The target was a polyketide cyclase from Acidobacteriota.

Target sequence: MGVSQGGIAAMADPKVVHSTYVVERSFAKPVEAVYAALSKPEKVKAWYAEGEKHDLIEFTLNFMEGGTQRLVYRMREGTPVAGLVIDSEARFQEIVPNDRVVMATTMKFNGRRMLATQITFELVPTPQGTDLICTHQGAYFEGSPANMPDMLRQGWTDLLARMGKLLEAE

Starting binder sequence: SDLKDEVEKYLLKVIEKSDDDSVDDLEEAIDKLGIELAMLKESDYDDIIEKLLKESPKKKLVEKLKKLFKKFLKKLMGYFKG

The two are predicted to dock like this:
């Protein structure tokens, strides 16, 4: 006798959705400068935590293996999600200077956990500077927006562009 | 979910008070719902439309709401730090 069928509704959405994406960006700076942009609290705050569409509530960074990074912000009036509080927390899993940074992260919307991820940053020296490869591997929980992986891919694309502007101003 | 039911009830009331051929009240309702809509899964949107089609005589207005939901989801792009 094969698998028994109990009449369960097969149309229910999965409770956890898994998605992986990669965002890459080239910088005309040596690998040490790009690594400093990932590791120095004042630099990370500038490209990661600050922005025109939200109010910053908290940013902290302890850049060491086992250390944490936390960003809490509230979306401003005029955005589609005005008033939403987003709380992103990460723990550094591995740090190899000038080479790679690995983070385990969670993100909460108004206190409800939406996803848990691993983010890997790899730095590759090139003749023209440095390539940064951001690999985001996520588990997305019940109640997260249907297009959340696409939203976060766009978010990292925008953040890496901000990092590029910071690096060019140095 | 309770959030889906709350959104359904609110939108039904907005539709009942709206002109049959104007989406203005629905657009304002979507702006007010913002966060609640962002926290719905994709199947919840389909369920809401199906329920409203059954409960409202204003079928064309409900069909226009379906397009407004898609527009809202596209507008969310670029607002979240990955």
């Amino acid at each position: 006798m094969g698998v028994s069928q109990g009449g369960i509704a097969a149309m229910a959405d999965p409770k956890v959705v898994h998605s992986t994406y990669v965002v890459e960006r080239s910088f005309a700076k040596p690998v040490e400068a790009v690594y400093a942009a990932l590791s120095k609290p004042e630099k990370v705050k500038a490209w990661y935590a600050e922005g025109e569409k939200h109010d910053l509530i908290e940013f902290t960074l302890n850049f060491m293996e086992g250390g944490t990074q936390r960003l809490v912000y509230r979306m401003r009036e005029g955005t589609p999600v005005a008033g939403l509080v987003i709380d992103s927390e990460a723990r550094f899993q591995e740090i190899v200077p000038n080479d790679r940074v690995v983070m385990a992260t969670t993100m909460k919307f108004n206190g409800r956990r939406m996803l848990a991820t691993q983010i890997t940053f790899e730095l590759v020296p090139t003749p023209q500077g440095t390539d940064l490869i951001c690999t985001h591997q996520g588990a997305y929980f019940e109640g997260s927006p249907a297009n959340m992986p696409d939203m976060l891919r766009q978010g990292w694309t925008d953040l890496l562009a901000r990092m590029g502007k910071l690096l060019e101003a140095e | 979910s309770d959030l889906k039911d709350e959104v359904e009830k609110y939108l039904l009331k907005v539709i009942e008070k709206s002109d049959d051929d104007s989406v203005d009240d629905l657009e304002e309702a979507i702006d007010k719902l913002g966060i609640e809509l962002a926290m719905l899964k994709e199947s919840d949107y389909d369920d809401i439309i199906e329920k409203l089609l059954k409960e409202s005589p204003k079928k064309k207005l409900v069909e226009k709401l379906k397009k407004l939901f898609k527009k809202f989801l596209k507008k969310l792009m670029g607002y979240f730090k990955g």

All structures and binding effects described here were computed rather than measured, and they may be mistaken.

The first variant swapped binder Leu73 to Tyr and Met77 to Ala, and it was far inferior by the score to the starting design, which remained the reference. Met77 had rested against the target's Asp150, Met151 and Gln154, while Leu73 had only grazed Met151. The variant could not be placed reliably on the target. Alanine's short side chain may have given up useful packing, or the tyrosine may have been too bulky.

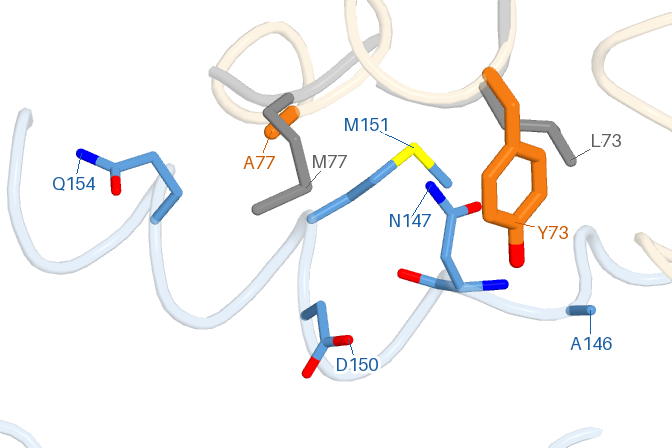
Binder Leu73 to Tyr and Met77 to Ala near target Asn147, Asp150, Met151 and Gln154, with old side chains gray, new ones orange and target residues blue. In every panel, a dashed line is a polar contact in that particular model; some don't hold up in repeat predictions, and the text doesn't count them.

Swapping Lys74 to Asp and Gly82 to Asp made the modelled interaction stronger. Position 74 had no stable target contact in either form. At the binder's C-terminus, Gly82 had offered a backbone hydrogen bond to the target's Trp156, whereas Asp82 hydrogen-bonded to His136 and Trp156 and packed against Met107 and Leu152. A carboxylate can accept hydrogen bonds from histidine and tryptophan rings, making Asp82 the likelier source of the gain. Both swaps entered the reference.

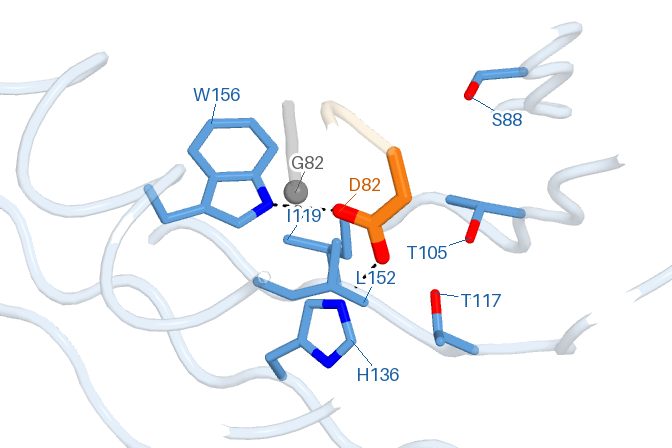
Binder Gly82 to Asp among target Ser88, Thr117, His136, Leu152 and Trp156.

Lys75 to Ile with Phe80 to Lys was expected to reduce affinity sharply and was not kept. Lys75, in binder helix 4, had leaned on the target's Pro80. Phe80, in the binder's tail, had sat among the target's Val81, Ile86, Met107, Phe109, Met148 and Met151. No dependable binding pose emerged, plausibly because a charged amine is poorly suited to such nonpolar surroundings.

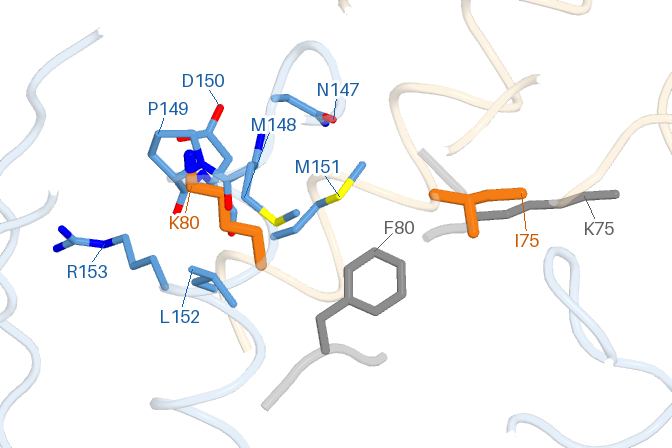
Binder Phe80 to Lys and Lys75 to Ile, overlaid on the earlier design's pose, near target Met148, Met151 and Leu152.

With Ala38 to Met and Gly78 to Ser, the modelled interaction became weaker, and the reference stood. Both original residues had only skimmed the target. Met38, in helix 2, packed against the target's Val81, Leu84, Phe109 and Pro145, and Ser78 met Gln154 and hydrogen-bonded to Asp158. The binder's Met39, however, shifted from the target's Phe109 and Arg112 to Met114. The larger side chains may have displaced their neighbors, but the contacts did not clearly explain the decline.

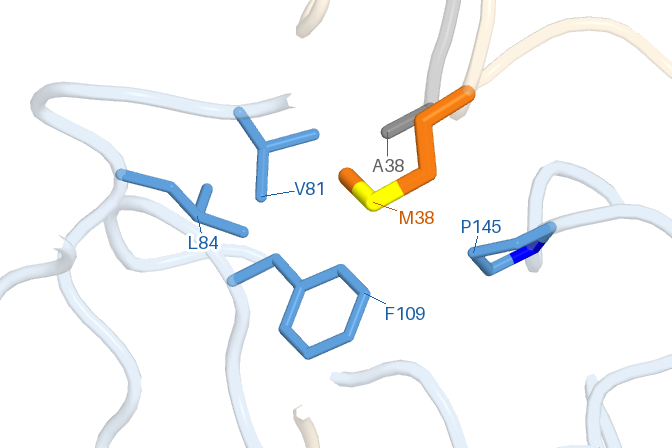
Binder Ala38 to Met beside target Val81, Leu84, Phe109 and Pro145.

A variant carrying Phe72 to Met and Leu73 to Phe was greatly inferior by the score and was dropped. In helix 4, Phe72 had lain against the target's Pro80, and Leu73 had brushed Ala146, Asn147 and Met151. The variant's position on the target was uncertain. Aromatic rings pack well on proline, so losing the ring at 72 may have mattered, as may adding bulk at 73.

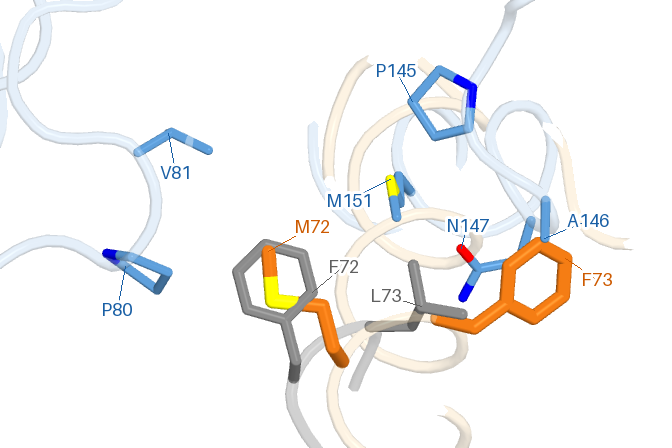
Binder Phe72 to Met and Leu73 to Phe, overlaid on the earlier design's pose, near target Pro80, Ala146, Asn147 and Met151.

Leu73 to Val together with Phe80 to Val left the modelled interaction much weaker, and neither swap was retained. No reliable pose was found. Leu73 had made only marginal contact, whereas Phe80 had occupied the hydrophobic pocket around the target's Ile86, Met107 and Phe109. Valine is also nonpolar but was probably too small to fill that space.

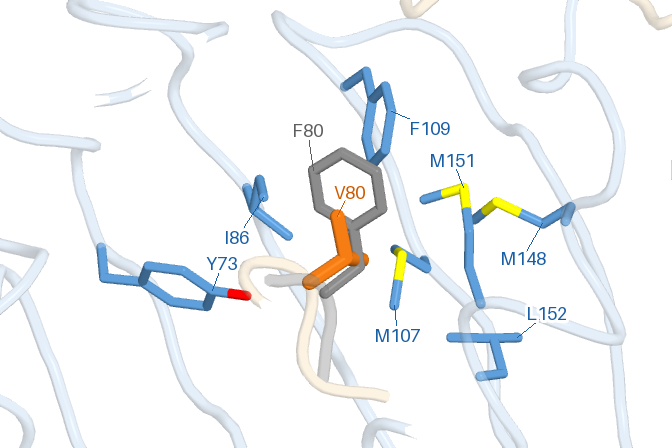
Binder Phe80 to Val among target Ile86, Met107, Phe109, Met148 and Met151.

The combination of Ala38 to Leu, Leu40 to Ala and Phe80 to Asn was expected to reduce affinity greatly, so the reference was unchanged. Ala38 had been at the fringe of the target's Val81 and Phe109, and Leu40 had skirted its loop from Gly143 to Ala146. The variant had no trustworthy pose. A small polar amide in place of the well-packed Phe80 ring was the most plausible cause, although the other swaps may have contributed.

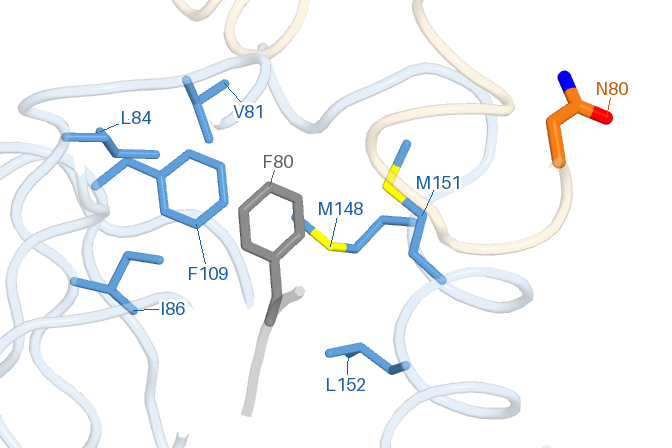
Binder Phe80 to Asn, overlaid on the earlier design's pose, near target Val81, Ile86, Phe109 and Met151.

Ile35 to Leu and Leu73 to Arg gave a variant far inferior by the score, which was set aside. Ile35, in helix 2, had packed against the target's Val81, Gly83 and Leu84, of which Leu35 kept only Leu84. Arg73 made a backbone hydrogen bond to the target's Asn147, where leucine had only brushed the surface, but its charged group found no partner. These modest changes did not account for so large a drop.

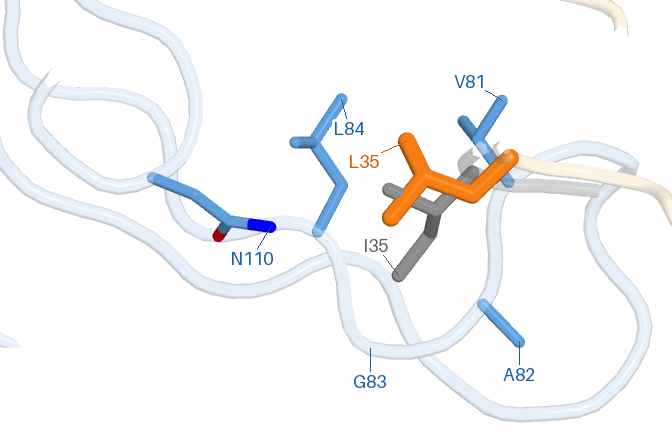
Binder Ile35 to Leu beside target Val81, Gly83 and Leu84.

The modelled interaction weakened when Ala38 to Ser, Leu40 to Phe and Glu42 to Met were combined, and the reference was retained. Ser38, like alanine, hardly reached the target. Phe40 gained a hydrogen bond between its backbone and that of the target's Ala146, and Met42 packed on Ala146 as glutamate had. Elsewhere, binder Met39 lost the target's Arg112, and binder Asp82 lost Met107. Those losses, or a hydroxyl facing a nonpolar patch, may have outweighed the new bond.

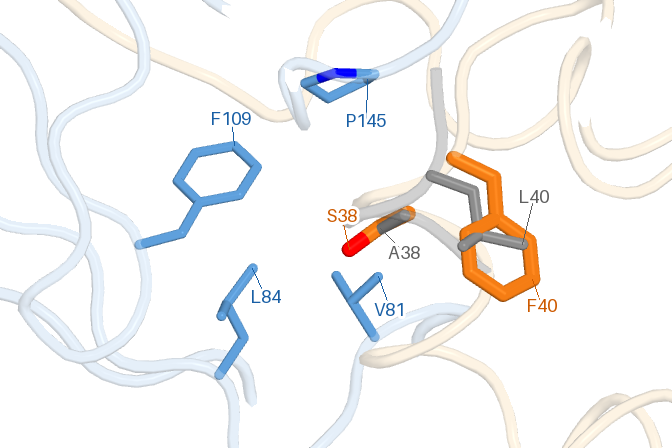
Binder Ala38 to Ser and Leu40 to Phe, shown with target Val81, Leu84, Phe109 and Pro145.

Three swaps in the tail, Gly78 to Ser, Tyr79 to Ile and Asp82 to Gly, were expected to reduce affinity substantially and were not adopted. Ser78 again hydrogen-bonded to the target's Asp158. Ile79 kept the target's Met75 and Pro80 but lost the tyrosine's contacts with Lys53 and Thr79. Gly82 gave up the hydrogen bonds to the target's His136 and Trp156, along with the surrounding packing. This supported the value of Asp82 without isolating it.

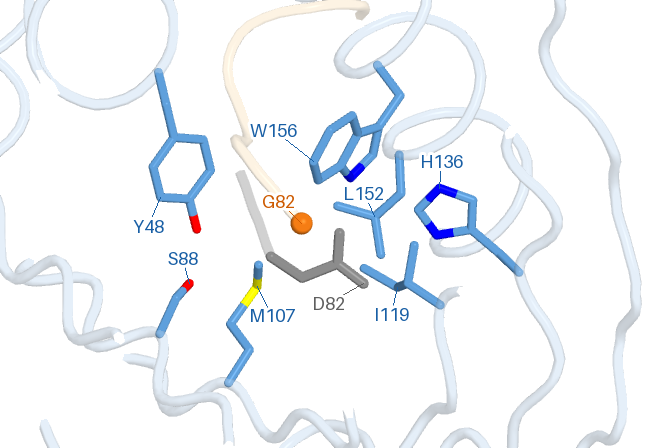
Binder Asp82 to Gly among target Met107, His136, Leu152 and Trp156.

Glu6 to Ser with Ala38 to Val was expected to enhance affinity. Position 6, in helix 1, had no steady target contact before or after. Val38 packed against the target's Val81 and Phe109, which alanine had only grazed. Binder Met39 also gained a backbone hydrogen bond to the target's Arg112, and binder Leu73 gained one to Asn147 while settling against Pro145. A compact, branched side chain seemed to fill the nonpolar gap at 38, and this variant became the reference.

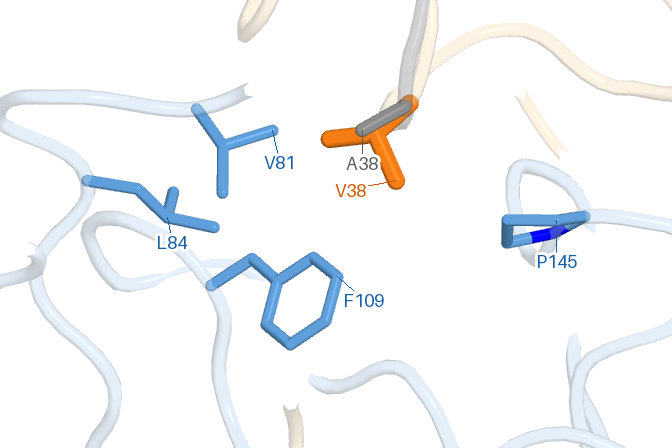
Binder Ala38 to Val beside target Val81, Leu84, Phe109 and Pro145.

A variant with Gly34 to Leu, Lys41 to Tyr and Asp74 to Asn had a far weaker modelled interaction and was discarded. All three binder positions had been peripheral, with Gly34 near the target's Pro80 and Val81, Lys41 near Asp13, Gly143 and Ser144, and Asp74 near Asn147. Such light contacts did not explain why no credible pose was obtained, although helix 2 may have lacked room for a side chain at 34.

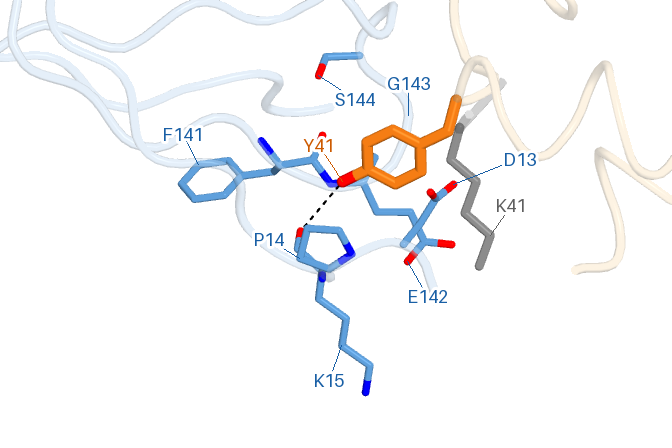
Binder Lys41 to Tyr near target Asp13, Gly143 and Ser144.

Gly34 to Ser paired with Lys81 to Glu was markedly inferior by the score, leaving the reference in place. Gly34 had lain just beside the target's Pro80 and Val81. Lys81 had hydrogen-bonded to the backbone of the target's Tyr48 and Glu50, packed against Tyr48, Leu71, Tyr73 and Leu159, and bonded through its own backbone to Tyr73 and Ser88. The variant found no well-defined pose. Glutamate is shorter and cannot donate hydrogen bonds to backbone carbonyls, so it probably could not replace this anchor.

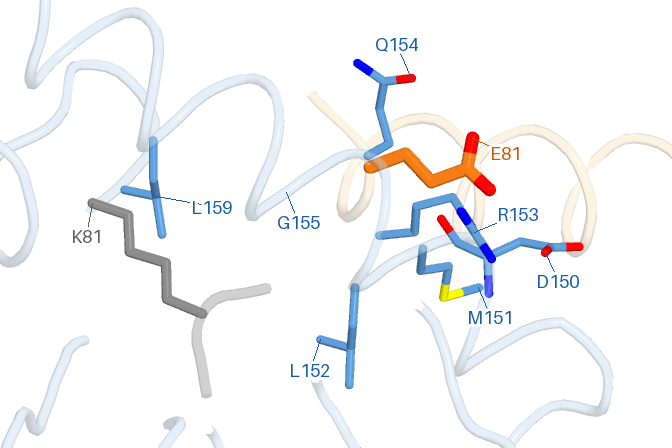
Binder Lys81 to Glu, overlaid on the earlier design's pose, near target Met151, Gln154, Gly155 and Leu159.

Leu3 to Ile, Asp31 to Leu and Ile35 to Thr together strengthened the modelled interaction, and all three were carried forward. Ile3 came just within reach of the target's Arg112, and Leu31 grazed Pro80 as aspartate had. Thr35 kept only the target's Leu84, losing Val81 and Gly83. Meanwhile, binder Val38 gained the target's Leu84, Met39 gained Met114, and Leu40 formed a backbone hydrogen bond with Gly143, though binder Ser43 lost its bond to Asp13. Helix 2 may have seated better, but no single swap could be credited.

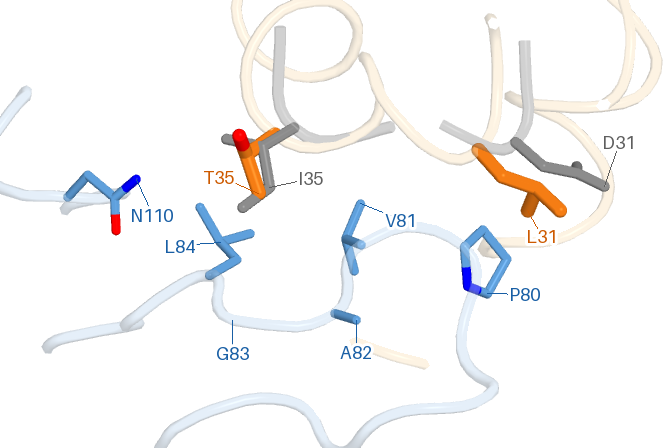
Binder Ile35 to Thr and Asp31 to Leu near target Pro80, Val81, Gly83 and Leu84.

Met77 to Phe with Tyr79 to Gln was expected to reduce affinity and did not replace the reference. Phe77 held on to the target's Asp150, Met151 and Gln154 but lost Asn147. Gln79 reached only the target's Met75, whereas tyrosine had also covered Lys53, Thr79 and Pro80. Binder Met39 lost the target's Arg112 and Met114 as well. As with isoleucine earlier, the result suggested that position 79 benefited from a broad aromatic ring.

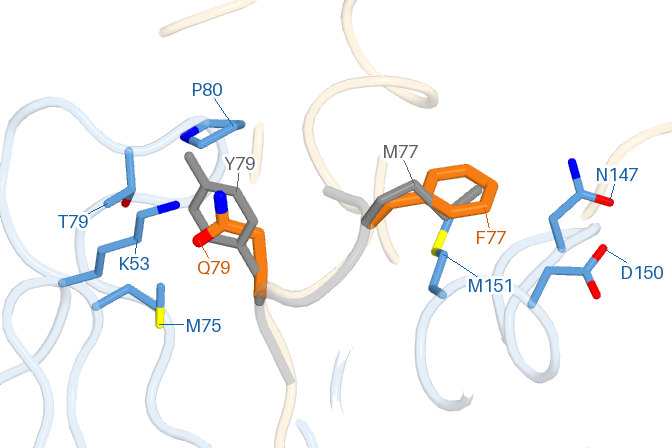
Binder Met77 to Phe and Tyr79 to Gln near target Lys53, Met75, Pro80, Asn147 and Met151.

Swapping Gly34 to Trp, Met39 to Tyr and Leu73 to Ile weakened the modelled interaction severely, and the reference stayed. Gly34 had sat close to the target's Pro80 and Val81, Met39 had packed against Phe109, Arg112 and Met114, and Leu73 had rested on Pro145 and Met151. The variant could not be positioned with confidence. Large rings on the contact face of helix 2 may have crowded the target.

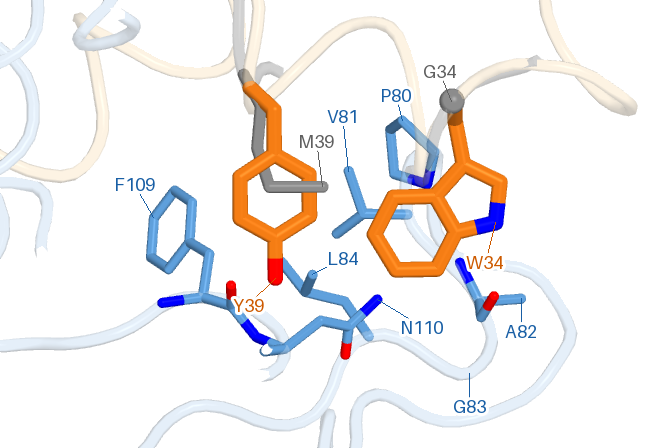
Binder Met39 to Tyr and Gly34 to Trp, overlaid on the earlier design's pose, near target Pro80, Val81, Leu84 and Phe109.

Glu42 to Gln, Phe72 to Tyr and Phe80 to Leu produced a variant much inferior by the score, and it was not kept. Glu42 had touched the target's Ala146, Phe72 had packed on Pro80 and Val81, and Phe80 had filled the hydrophobic pocket. Although each swap was chemically mild, no reliable pose remained. Leucine may have lacked the size and flat shape of Phe80, though the added hydroxyl at 72 could also have interfered.

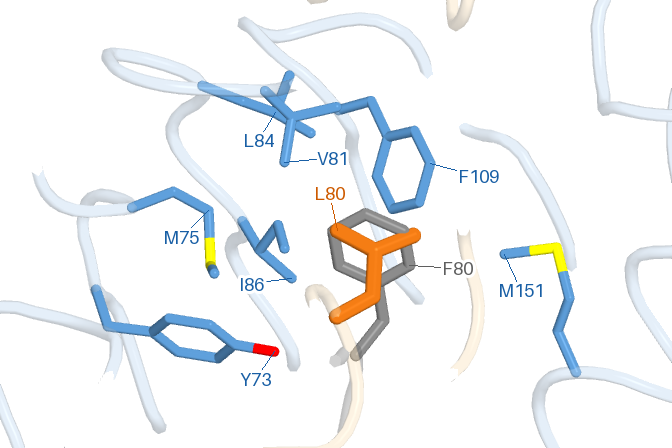
Binder Phe80 to Leu among target Val81, Leu84, Ile86, Phe109 and Met151.

The best design was the reference that combined Leu3 to Ile, Glu6 to Ser, Asp31 to Leu, Ile35 to Thr, Ala38 to Val, Lys74 to Asp and Gly82 to Asp. It was far superior to the start by the score, and its interface was predicted with confidence.

Final binder sequence: SDIKDSVEKYLLKVIEKSDDDSVDDLEEAILKLGTELVMLKESDYDDIIEKLLKESPKKKLVEKLKKLFKKFLDKLMGYFKD

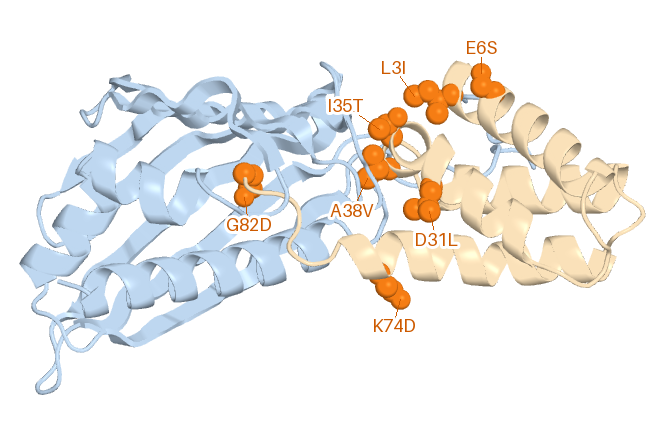
The final complex, with the target pale blue, the binder pale orange and side chains that differ from the start as orange spheres.

Overall, the predictions favored a binder anchored by its C-terminal tail. This meant an aromatic Tyr79 over the target's Met75 and Pro80, and Phe80 in the hydrophobic pocket around Ile86, Met107 and Phe109. It also meant a long hydrogen-bond donor, Lys81, reaching the backbone of the target's Tyr48 and Glu50, and an acceptor, Asp82, facing His136 and Trp156. Binder Phe72, Leu73, Leu76 and Met77 added nonpolar packing around the target's Pro80, Val81 and Met151. On helix 2, the predictions favored compact Thr35 and Val38 against the target's Leu84, with flexible Met39 on Phe109 and Met114.

Every variant that replaced binder Gly34, Phe72, Leu73, Phe80 or Lys81 was predicted to bind far more weakly, and those with a nonaromatic residue at 79, or Met, Leu or Ser at 38, also fell behind. Because swaps always came in groups, these preferences remained inferences. The predictions argued most consistently against shrinking Phe80 or making it polar, and against adding a side chain at Gly34 or disturbing Leu73.